Mutating an antibody against a Streptomyces I36 protein

A proline ends the chain of this target, a peptidase inhibitor family I36 protein from Streptomyces. It offers both a nonpolar ring and exposed backbone oxygens, and the starting antibody Fv met it with aromatic side chains and hydrogen-bond donors. All structures here were generated computationally, and every effect on binding was predicted from them, not measured.

Target sequence: MNAKRILLAATALAAVTITTAPTAQATPAPQRTSAAEPAPTTAHATGILHLWEETGYQSWCADYDGHSSDWGDCRNKVSSLHNNGYPGNLDDVYVYWGRNHSGARRGIYNGVAISNLYDWRYENAGSGANERLDNNIASHRWVNLP

Starting antibody: VH: QVQLKQSDAELVKPGASVKISCKASGYTFTFLKVHWVKQKPEQGLDWIGYISGYYGYIKYNEKFKDKVTLTADKSSSTASMHLNSLTSEDSAVYFCKRFAFGHYYWGQGTTLTVSS VL: DILMTQSHKFMSTSVGDRVSITCKASQDIDFELAWYQQKPGRSPKVLIYSDDIRLTGVPDRFTGSGSGTDFTLTISNVQSEDLTDYFCQQHDNDQQTFGVGTKLELK

Backbone model:
């Protein structure tokens, strides 16, 4: 790690931007079971791949606006997600079984929200082939699906 | 299972306009990208463009942007392609296609014949 | 635009042979290439996408390979139903382009 990156991170944390509030938005009271929760249906793209630890878009985990070689604290814990990327080039997502975009993968088109990743499986190639996606995703890339 | 059903073949005169529809059925709606492809007899496939029905985003191949208008109707799960100012060069089979849930779905094709 | 070139419009083979159909992209598309089969009067059928991912129901005699700019569809143990048209298509950007096709014929 070089010192410039550490100093920049500390300065960014002190940024006057918005974030003095705790992430209380991450805990709206769950109001129903995952099967009853409506999908996010916003017509407004955020440019974000949204990740939740529970089905039905509950228990926010992470937001990504770029690729990730390792979901870190969200690795193998995500049960619902939403590709709310800006439409256009590189607006689809491959999710991967392993870190560093390794192993089996599954494409998720721009705009798709998945309330229960248990209902989805990896493609039939690579480590983790045909396994369910629920609690079983480690990395992702933004791509153009065919 | 998802099926893409396209509108019936059309025989039209030069200068007319036509609408070709592509309706998804079987599995529930999704507003995934719907691509349109042109195939003239004994020729390859020309990509026309796509519409992302969820956001209303449209991308055209520059070659077709003045010929084609793409639309989508979420409530009927139908994507449509409007072709204007038809000439004999527009006579072709037109396909809609989409990729969803690890599967490719193609419509059956719509034959357009522009004849005087 | 990314141009997709299939250098052979026609290729002759015999049942039981191995044949390789090639496709070249005008720029590096990594592994983002799909292969299609089309029989006369039918809509195209995807065999392979992302270079080497075979779709469910596609026989294992169809294999894709390559990366970057040069891609190959290999058909081992050619069957009579394989004697038809094959197209490549890049999906590295959102302007999908197709090769002109290669017709596989009985020698």
């Amino acid at each position: 790690m070089n010192a410039k990156r550490i100093l920049l991170a500390a300065t960014a944390l002190a940024a006057v931007t918005i974030t003095t509030a705790p992430t209380a938005q991450a805990t709206p009271a769950p109001q129903r079971t995952s099967a009853a929760e409506p999908a996010p249906t916003t017509a407004h793209a955020t440019g974000i791949l949204h990740l939740w630890e529970e089905t039905g878009y509950q228990s926010w985990c992470a937001d990504y606006d770029g690729h990730s070689s390792d979901w870190g604290d969200c690795r193998n814990k995500v049960s619902s997600l939403h590709n709310n990327g800006y439409p256009g080039n590189l607006d689809d997502v491959y999710v991967y079984w392993g870190r560093n975009h390794s192993g089996a993968r599954r494409g998720i088109y721009n705009g798709v929200a998945i309330s229960n990743l248990y209902d989805w499986r990896y493609e039939n190639a690579g480590s983790g082939a045909n396994e369910r996606l629920d609690n079983n995703i480690a990395s992702h890339r933004w791509v153009n699906l065919p | 299972q998802v099926q893409l059903k396209q509108s019936d073949a059309e025989l039209v005169k030069p200068g007319a306009s036509v609408k070709i529809s592509c309706k998804a059925s079987g599995y529930t709606f999704t507003f995934l990208k719907v691509h349109w492809v042109k195939q003239k007899p004994e020729q390859g496939l020309d990509w026309i463009g796509y519409i992302s029905g969820y956001y209303g985003y449209i991308k055209y191949n520059e070659k077709f942007k003045d010929k084609v208008t793409l639309t989508a109707d979420k409530s009927s799960s139908t994507a449509s392609m409007h072709l204007n100012s038809l000439t004999s060069e527009d006579s072709a089979v037109y396909f809609c296609k989409r990729f969803a849930f690890g599967h490719y779905y193609w419509g059956q094709g719509t034959t357009l014949t522009v004849s005087s | 635009d990314i141009l997709m070139t299939q250098s052979h419009k026609f290729m002759s083979t015999s049942v039981g042979d191995r044949v390789s159909i090639t496709c070249k992209a005008s720029q590096d598309i990594d592994f983002e290439l799909a292969w299609y089969q089309q029989k006369p009067g039918r809509s195209p059928k995807v065999l392979i996408y992302s270079d080497d991912i075979r779709l469910t129901g596609v026989p294992d005699r169809f294999t894709g390979s390559g990366s970057g700019t040069d891609f190959t569809l290999t058909i081992s143990n050619v069957q009579s139903e394989d004697l038809t048209d094959y197209f490549c298509q890049q999906h590295d950007n959102d302007q999908q382009t197709f090769g002109v096709g290669t017709k596989l014929e009985l020698k």

Numbering runs sequentially along each chain, making that proline P146.

The first trial, light-chain D94->L, gave a better predicted binder. Like the aspartate, leucine rested against target G88 and N89, but the hydrogen bond to N89 now came from its backbone. The antibody shifted: heavy-chain Y50 gained hydrogen bonds to target G88 and D91, while light-chain S50 lost one to target R105. Removing a charge that was costly to bury may have helped. This became the current lead.

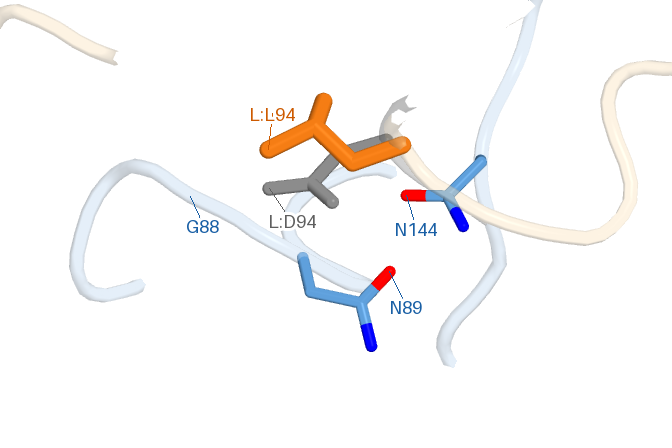
Light-chain D94->L near target G88, N89 and N144, with the old binder laid onto the new pose, the old side chain gray, the new one orange and the target blue. Each close-up shows one of several predicted models, with close polar atoms joined by dashes; the discussion ignores those that don't recur across predictions.

With heavy-chain Y50->F, the second trial was expected to be a far weaker binder. Tyrosine had hydrogen-bonded to target D91 and the backbone of G88, whereas the variant could not be placed reliably. Phenylalanine lacks only the hydroxyl, suggesting that this group helped anchor the antibody. The current lead stayed.

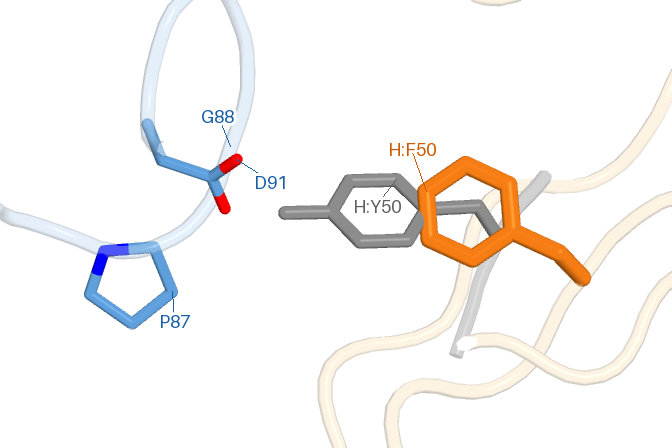
Heavy-chain Y50->F beside target P87, G88 and D91.

The third trial paired heavy-chain K97->H with light-chain Y49->N and produced a much poorer predicted binder. Lysine had hydrogen-bonded to the backbone of target P146, while tyrosine lay against target Y94, E123 and P146 and hydrogen-bonded to E123. The shorter replacements may have failed to reach, but no dependable pose emerged and neither could be blamed alone. Both were dropped.

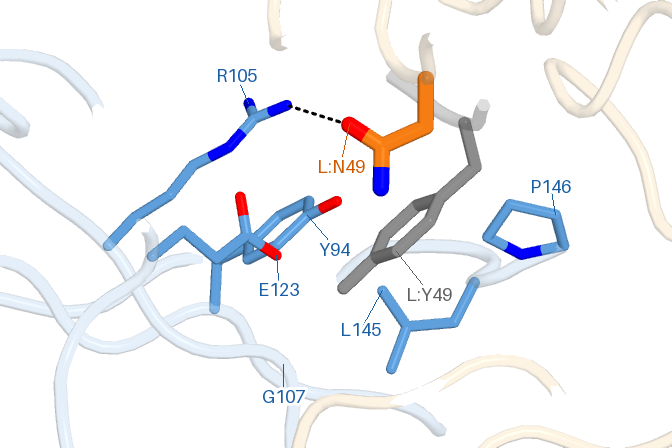
Light-chain Y49->N among target Y94, R105, E123 and P146.

Heavy-chain F29->L, the fourth trial, left predicted binding about the same. Although the pose moved, neither residue touched the target consistently, which may explain why this hydrophobic swap mattered little. It was not kept.

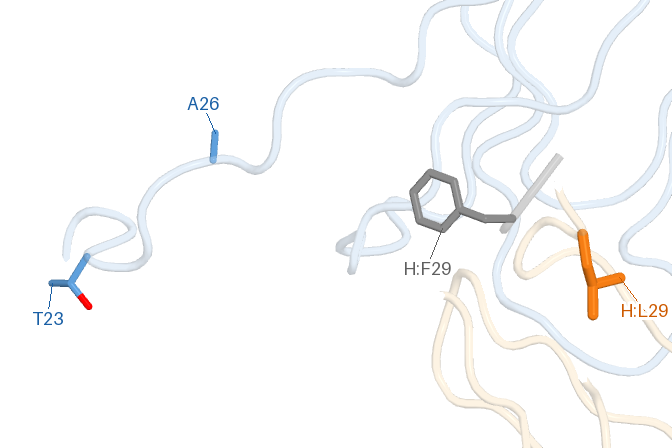
Heavy-chain F29->L with target T23 and A26.

In the fifth trial, heavy-chain F101->V was expected to bind about as strongly as the current lead. Valine preserved the contact with target W120, and heavy-chain F31 settled against target V112. A smaller nonpolar group apparently sufficed, but phenylalanine was retained.

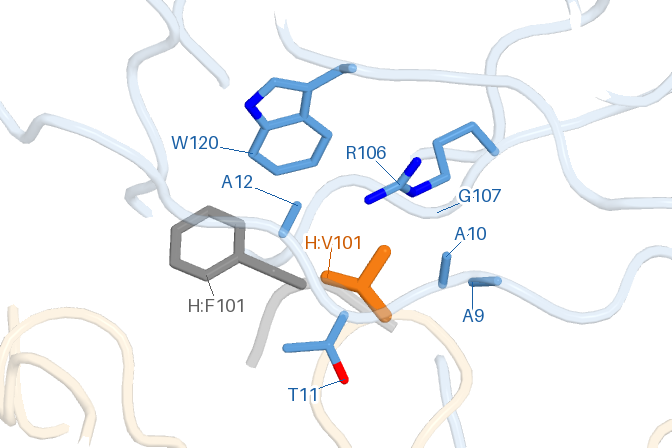
Heavy-chain F101->V near target R106, G107 and W120.

The sixth trial combined heavy-chain Y55->N and K97->I, yielding a poorer predicted binder. Tyrosine had spread across target A43, H44, A45, P87, N110 and G111 and hydrogen-bonded to N84. Asparagine offers less surface, and isoleucine's side chain cannot replace lysine's hydrogen bond to target P146. Either loss could have mattered, though the variant's placement was too uncertain to tell. Neither mutation was kept.

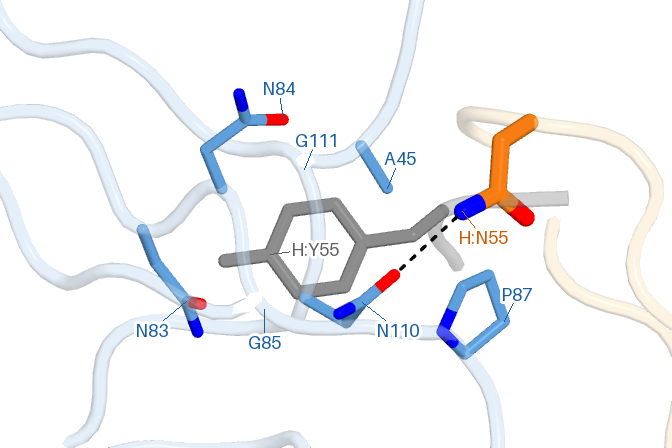
Heavy-chain Y55->N amid target A45, N84, P87, N110 and G111.

Heavy-chain G53->P made the seventh trial a better predicted binder. Neither residue had a lasting target contact, so contacts did not explain the gain. Proline restricts the backbone and may have steadied the loop carrying heavy-chain Y54 and Y55. The mutation joined the current lead.

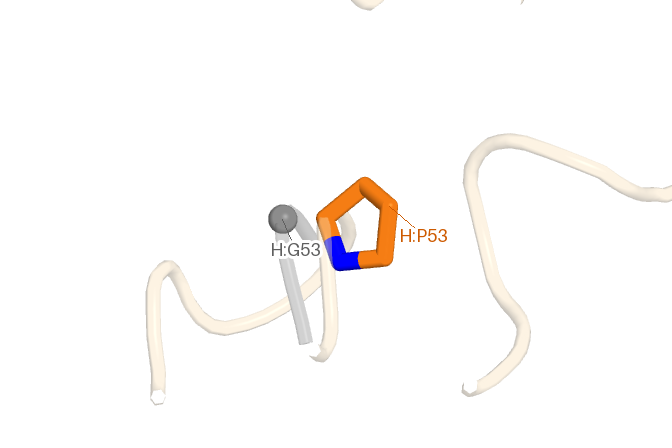
Heavy-chain G53->P, with no target residue close enough to draw.

The eighth trial, heavy-chain Y55->S, was expected to be a weaker binder. Of the broad target patch that tyrosine had covered, serine touched only P87, and the hydrogen bond to N84 vanished. Heavy-chain F31 picked up target G111 and V112, but heavy-chain Y50 and K97 lost their hydrogen bonds. Serine probably left too much of the patch uncovered, and tyrosine stayed.

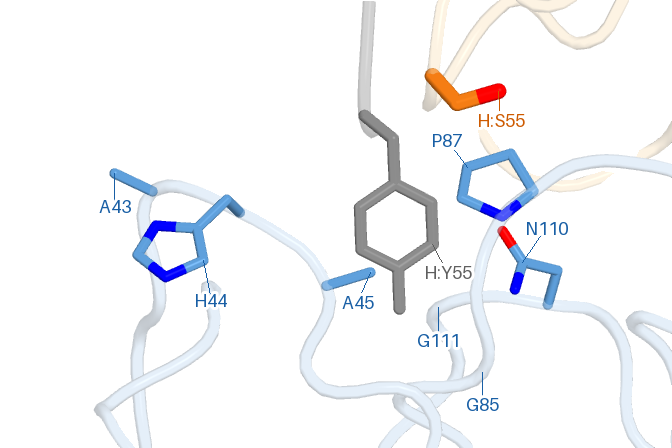
Heavy-chain Y55->S facing target A43, A45, P87, N110 and G111.

Heavy-chain K97->R followed in the ninth trial and was a poorer predicted binder. Arginine kept the positive charge and the hydrogen bond to the backbone of target P146. However, light-chain Y49 lost its packing against target E123, and light-chain L94 its hydrogen bond to target N89. Accommodating the bulkier group may have displaced the light chain. The current lead kept lysine.

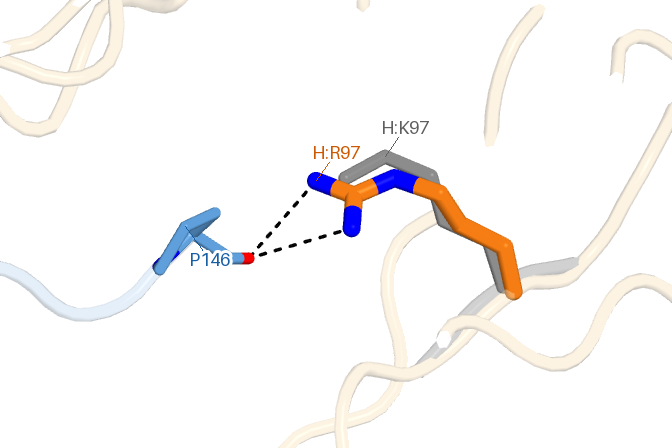
Heavy-chain K97->R at target P146, with the old binder laid onto the new pose.

After heavy-chain Y55->M in the tenth trial, the antibody was expected to be a much weaker binder. It had no convincing placement on the target. Methionine is sizeable and hydrophobic, yet it fell further than serine, so size alone seemed insufficient. The patch around target P87 and N84 probably suited a flat ring tipped with a hydroxyl. The mutation was discarded.

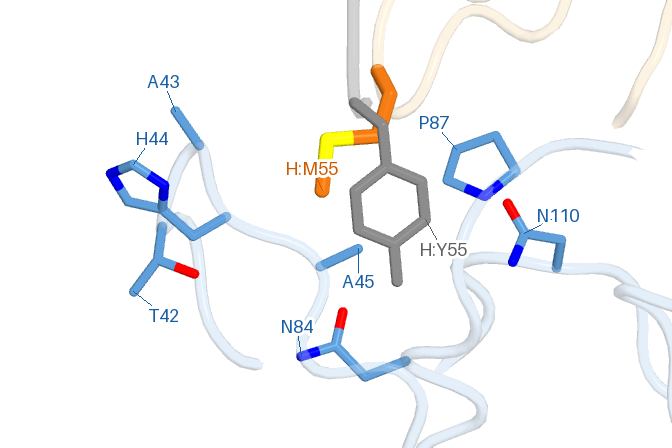
Heavy-chain Y55->M near target A43, A45, N84, P87 and N110.

The eleventh trial introduced heavy-chain Y104->W, a far poorer predicted binder. Both rings lay against target P146, but the larger one apparently forced a rearrangement. Heavy-chain H35 and F99 gained contact with that proline, while heavy-chain K33 lost its salt bridge to target D91 and heavy-chain Y50 its hydrogen bonds to target G88 and D91. The current lead was unchanged.

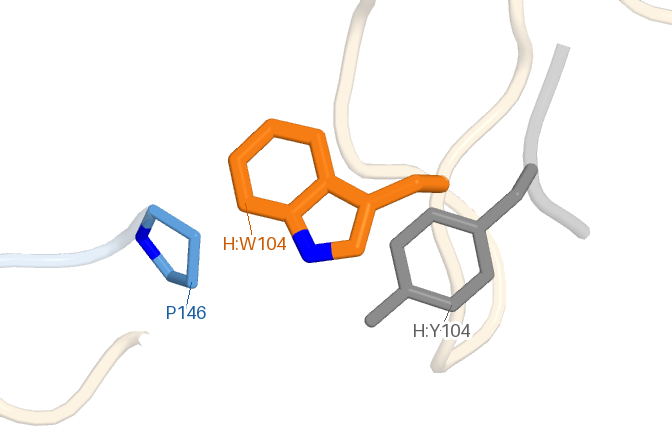
Heavy-chain Y104->W at target P146, with the old binder laid onto the new pose.

Heavy-chain F99->Y and light-chain N93->Q came together in the twelfth trial, which was expected to be a stronger binder. Tyrosine preserved the packing against target Y109 and L145 and reached G107, hydrogen-bonding to its backbone. Glutamine, like asparagine, only grazed target N89 and N144. The added hydroxyl is a plausible explanation, but neither mutation was tested alone. Both entered the current lead.

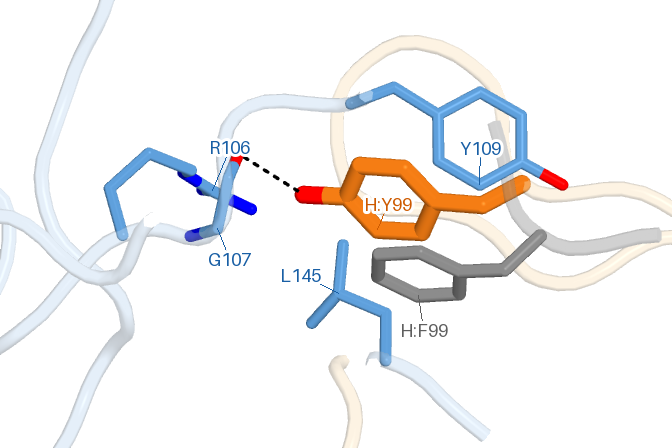
Heavy-chain F99->Y beside target R106, G107, Y109 and L145.

Light-chain H91->W, the thirteenth trial, gave a much poorer predicted binder. Histidine had touched target P146 and hydrogen-bonded to the backbone of N144; tryptophan covered L145 and P146 without that bond. Light-chain E32 gained a salt bridge to target R105, but heavy-chain Y50 again lost its hydrogen bonds. Extra bulk near the terminal proline seemed to unseat distant contacts, and histidine stayed.

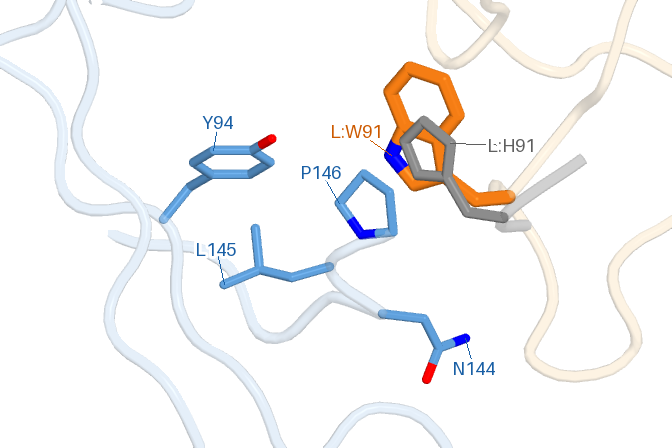
Light-chain H91->W among target Y94, N144, L145 and P146.

The fourteenth trial carried heavy-chain K33->M and Y55->W and was expected to be a far weaker binder. Neutral methionine could not replace lysine's salt bridges to target D91 and D92, and tryptophan lacked the hydroxyl that tyrosine offered target N84. No trustworthy pose was found, and the two effects could not be separated. Both mutations were dropped.

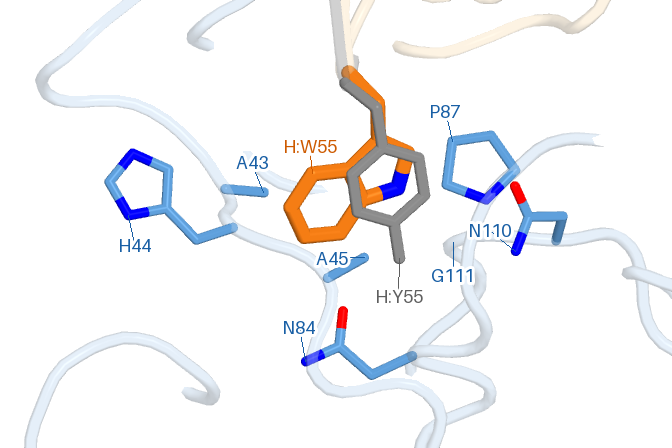
Heavy-chain Y55->W near target A45, N84, P87 and N110, with the variant laid onto the earlier design's pose.

In the fifteenth trial, heavy-chain L32->G produced a far poorer predicted binder. Leucine had nestled against target Y109, G111 and V112, whereas glycine merely brushed Y109. Contacts elsewhere also went, including the hydrogen bond from heavy-chain Y50 to target D91. Lost nonpolar surface and a looser loop could both have contributed. Leucine was retained.

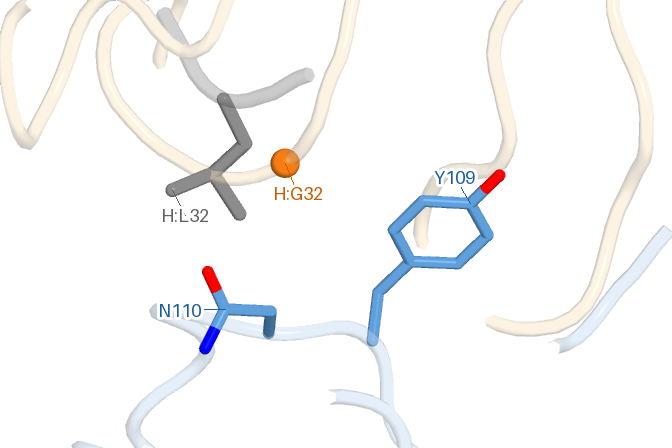
Heavy-chain L32->G near target Y109 and N110, with the old binder laid onto the new pose.

The best design overall came from the twelfth trial and carried heavy-chain G53->P and F99->Y with light-chain D94->L and N93->Q. It was a far better predicted binder than the start, with moderate confidence in its modelled interface.

Final antibody: VH: QVQLKQSDAELVKPGASVKISCKASGYTFTFLKVHWVKQKPEQGLDWIGYISPYYGYIKYNEKFKDKVTLTADKSSSTASMHLNSLTSEDSAVYFCKRYAFGHYYWGQGTTLTVSS VL: DILMTQSHKFMSTSVGDRVSITCKASQDIDFELAWYQQKPGRSPKVLIYSDDIRLTGVPDRFTGSGSGTDFTLTISNVQSEDLTDYFCQQHDQLQQTFGVGTKLELK

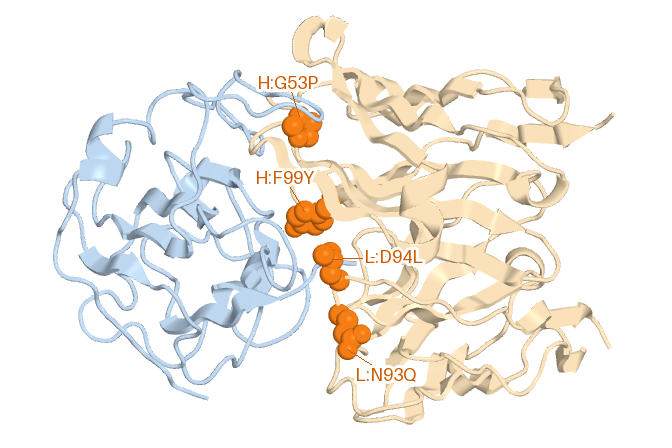
The whole final complex, with the target pale blue, the binder pale orange and side chains that differ from the start as orange spheres.

For this target, the predictions favored a close fit around the terminal P146, with packing from heavy-chain Y104 and light-chain A34, Y49 and H91, and hydrogen bonds from heavy-chain K97 and light-chain Q96. At the target's acidic D91 and D92, they favored designs keeping the positive charge of heavy-chain K33 and the hydroxyl of heavy-chain Y50. Tyrosine suited heavy-chain position 55, over target P87 and N84, while heavy-chain L32 and Y99 supplied nonpolar surface against target Y109. Leucine beat aspartate at light-chain 94, proline beat glycine at heavy-chain 53, and heavy-chain 101 tolerated a smaller hydrophobic residue.

The predictions argued against enlarging heavy-chain K97, heavy-chain Y104 or light-chain H91, stripping the side chain from heavy-chain L32, and replacing heavy-chain Y50 or Y55. Every shifted pose that broke the bond between heavy-chain Y50 and target D91 was a poorer predicted binder, whatever contacts it gained elsewhere.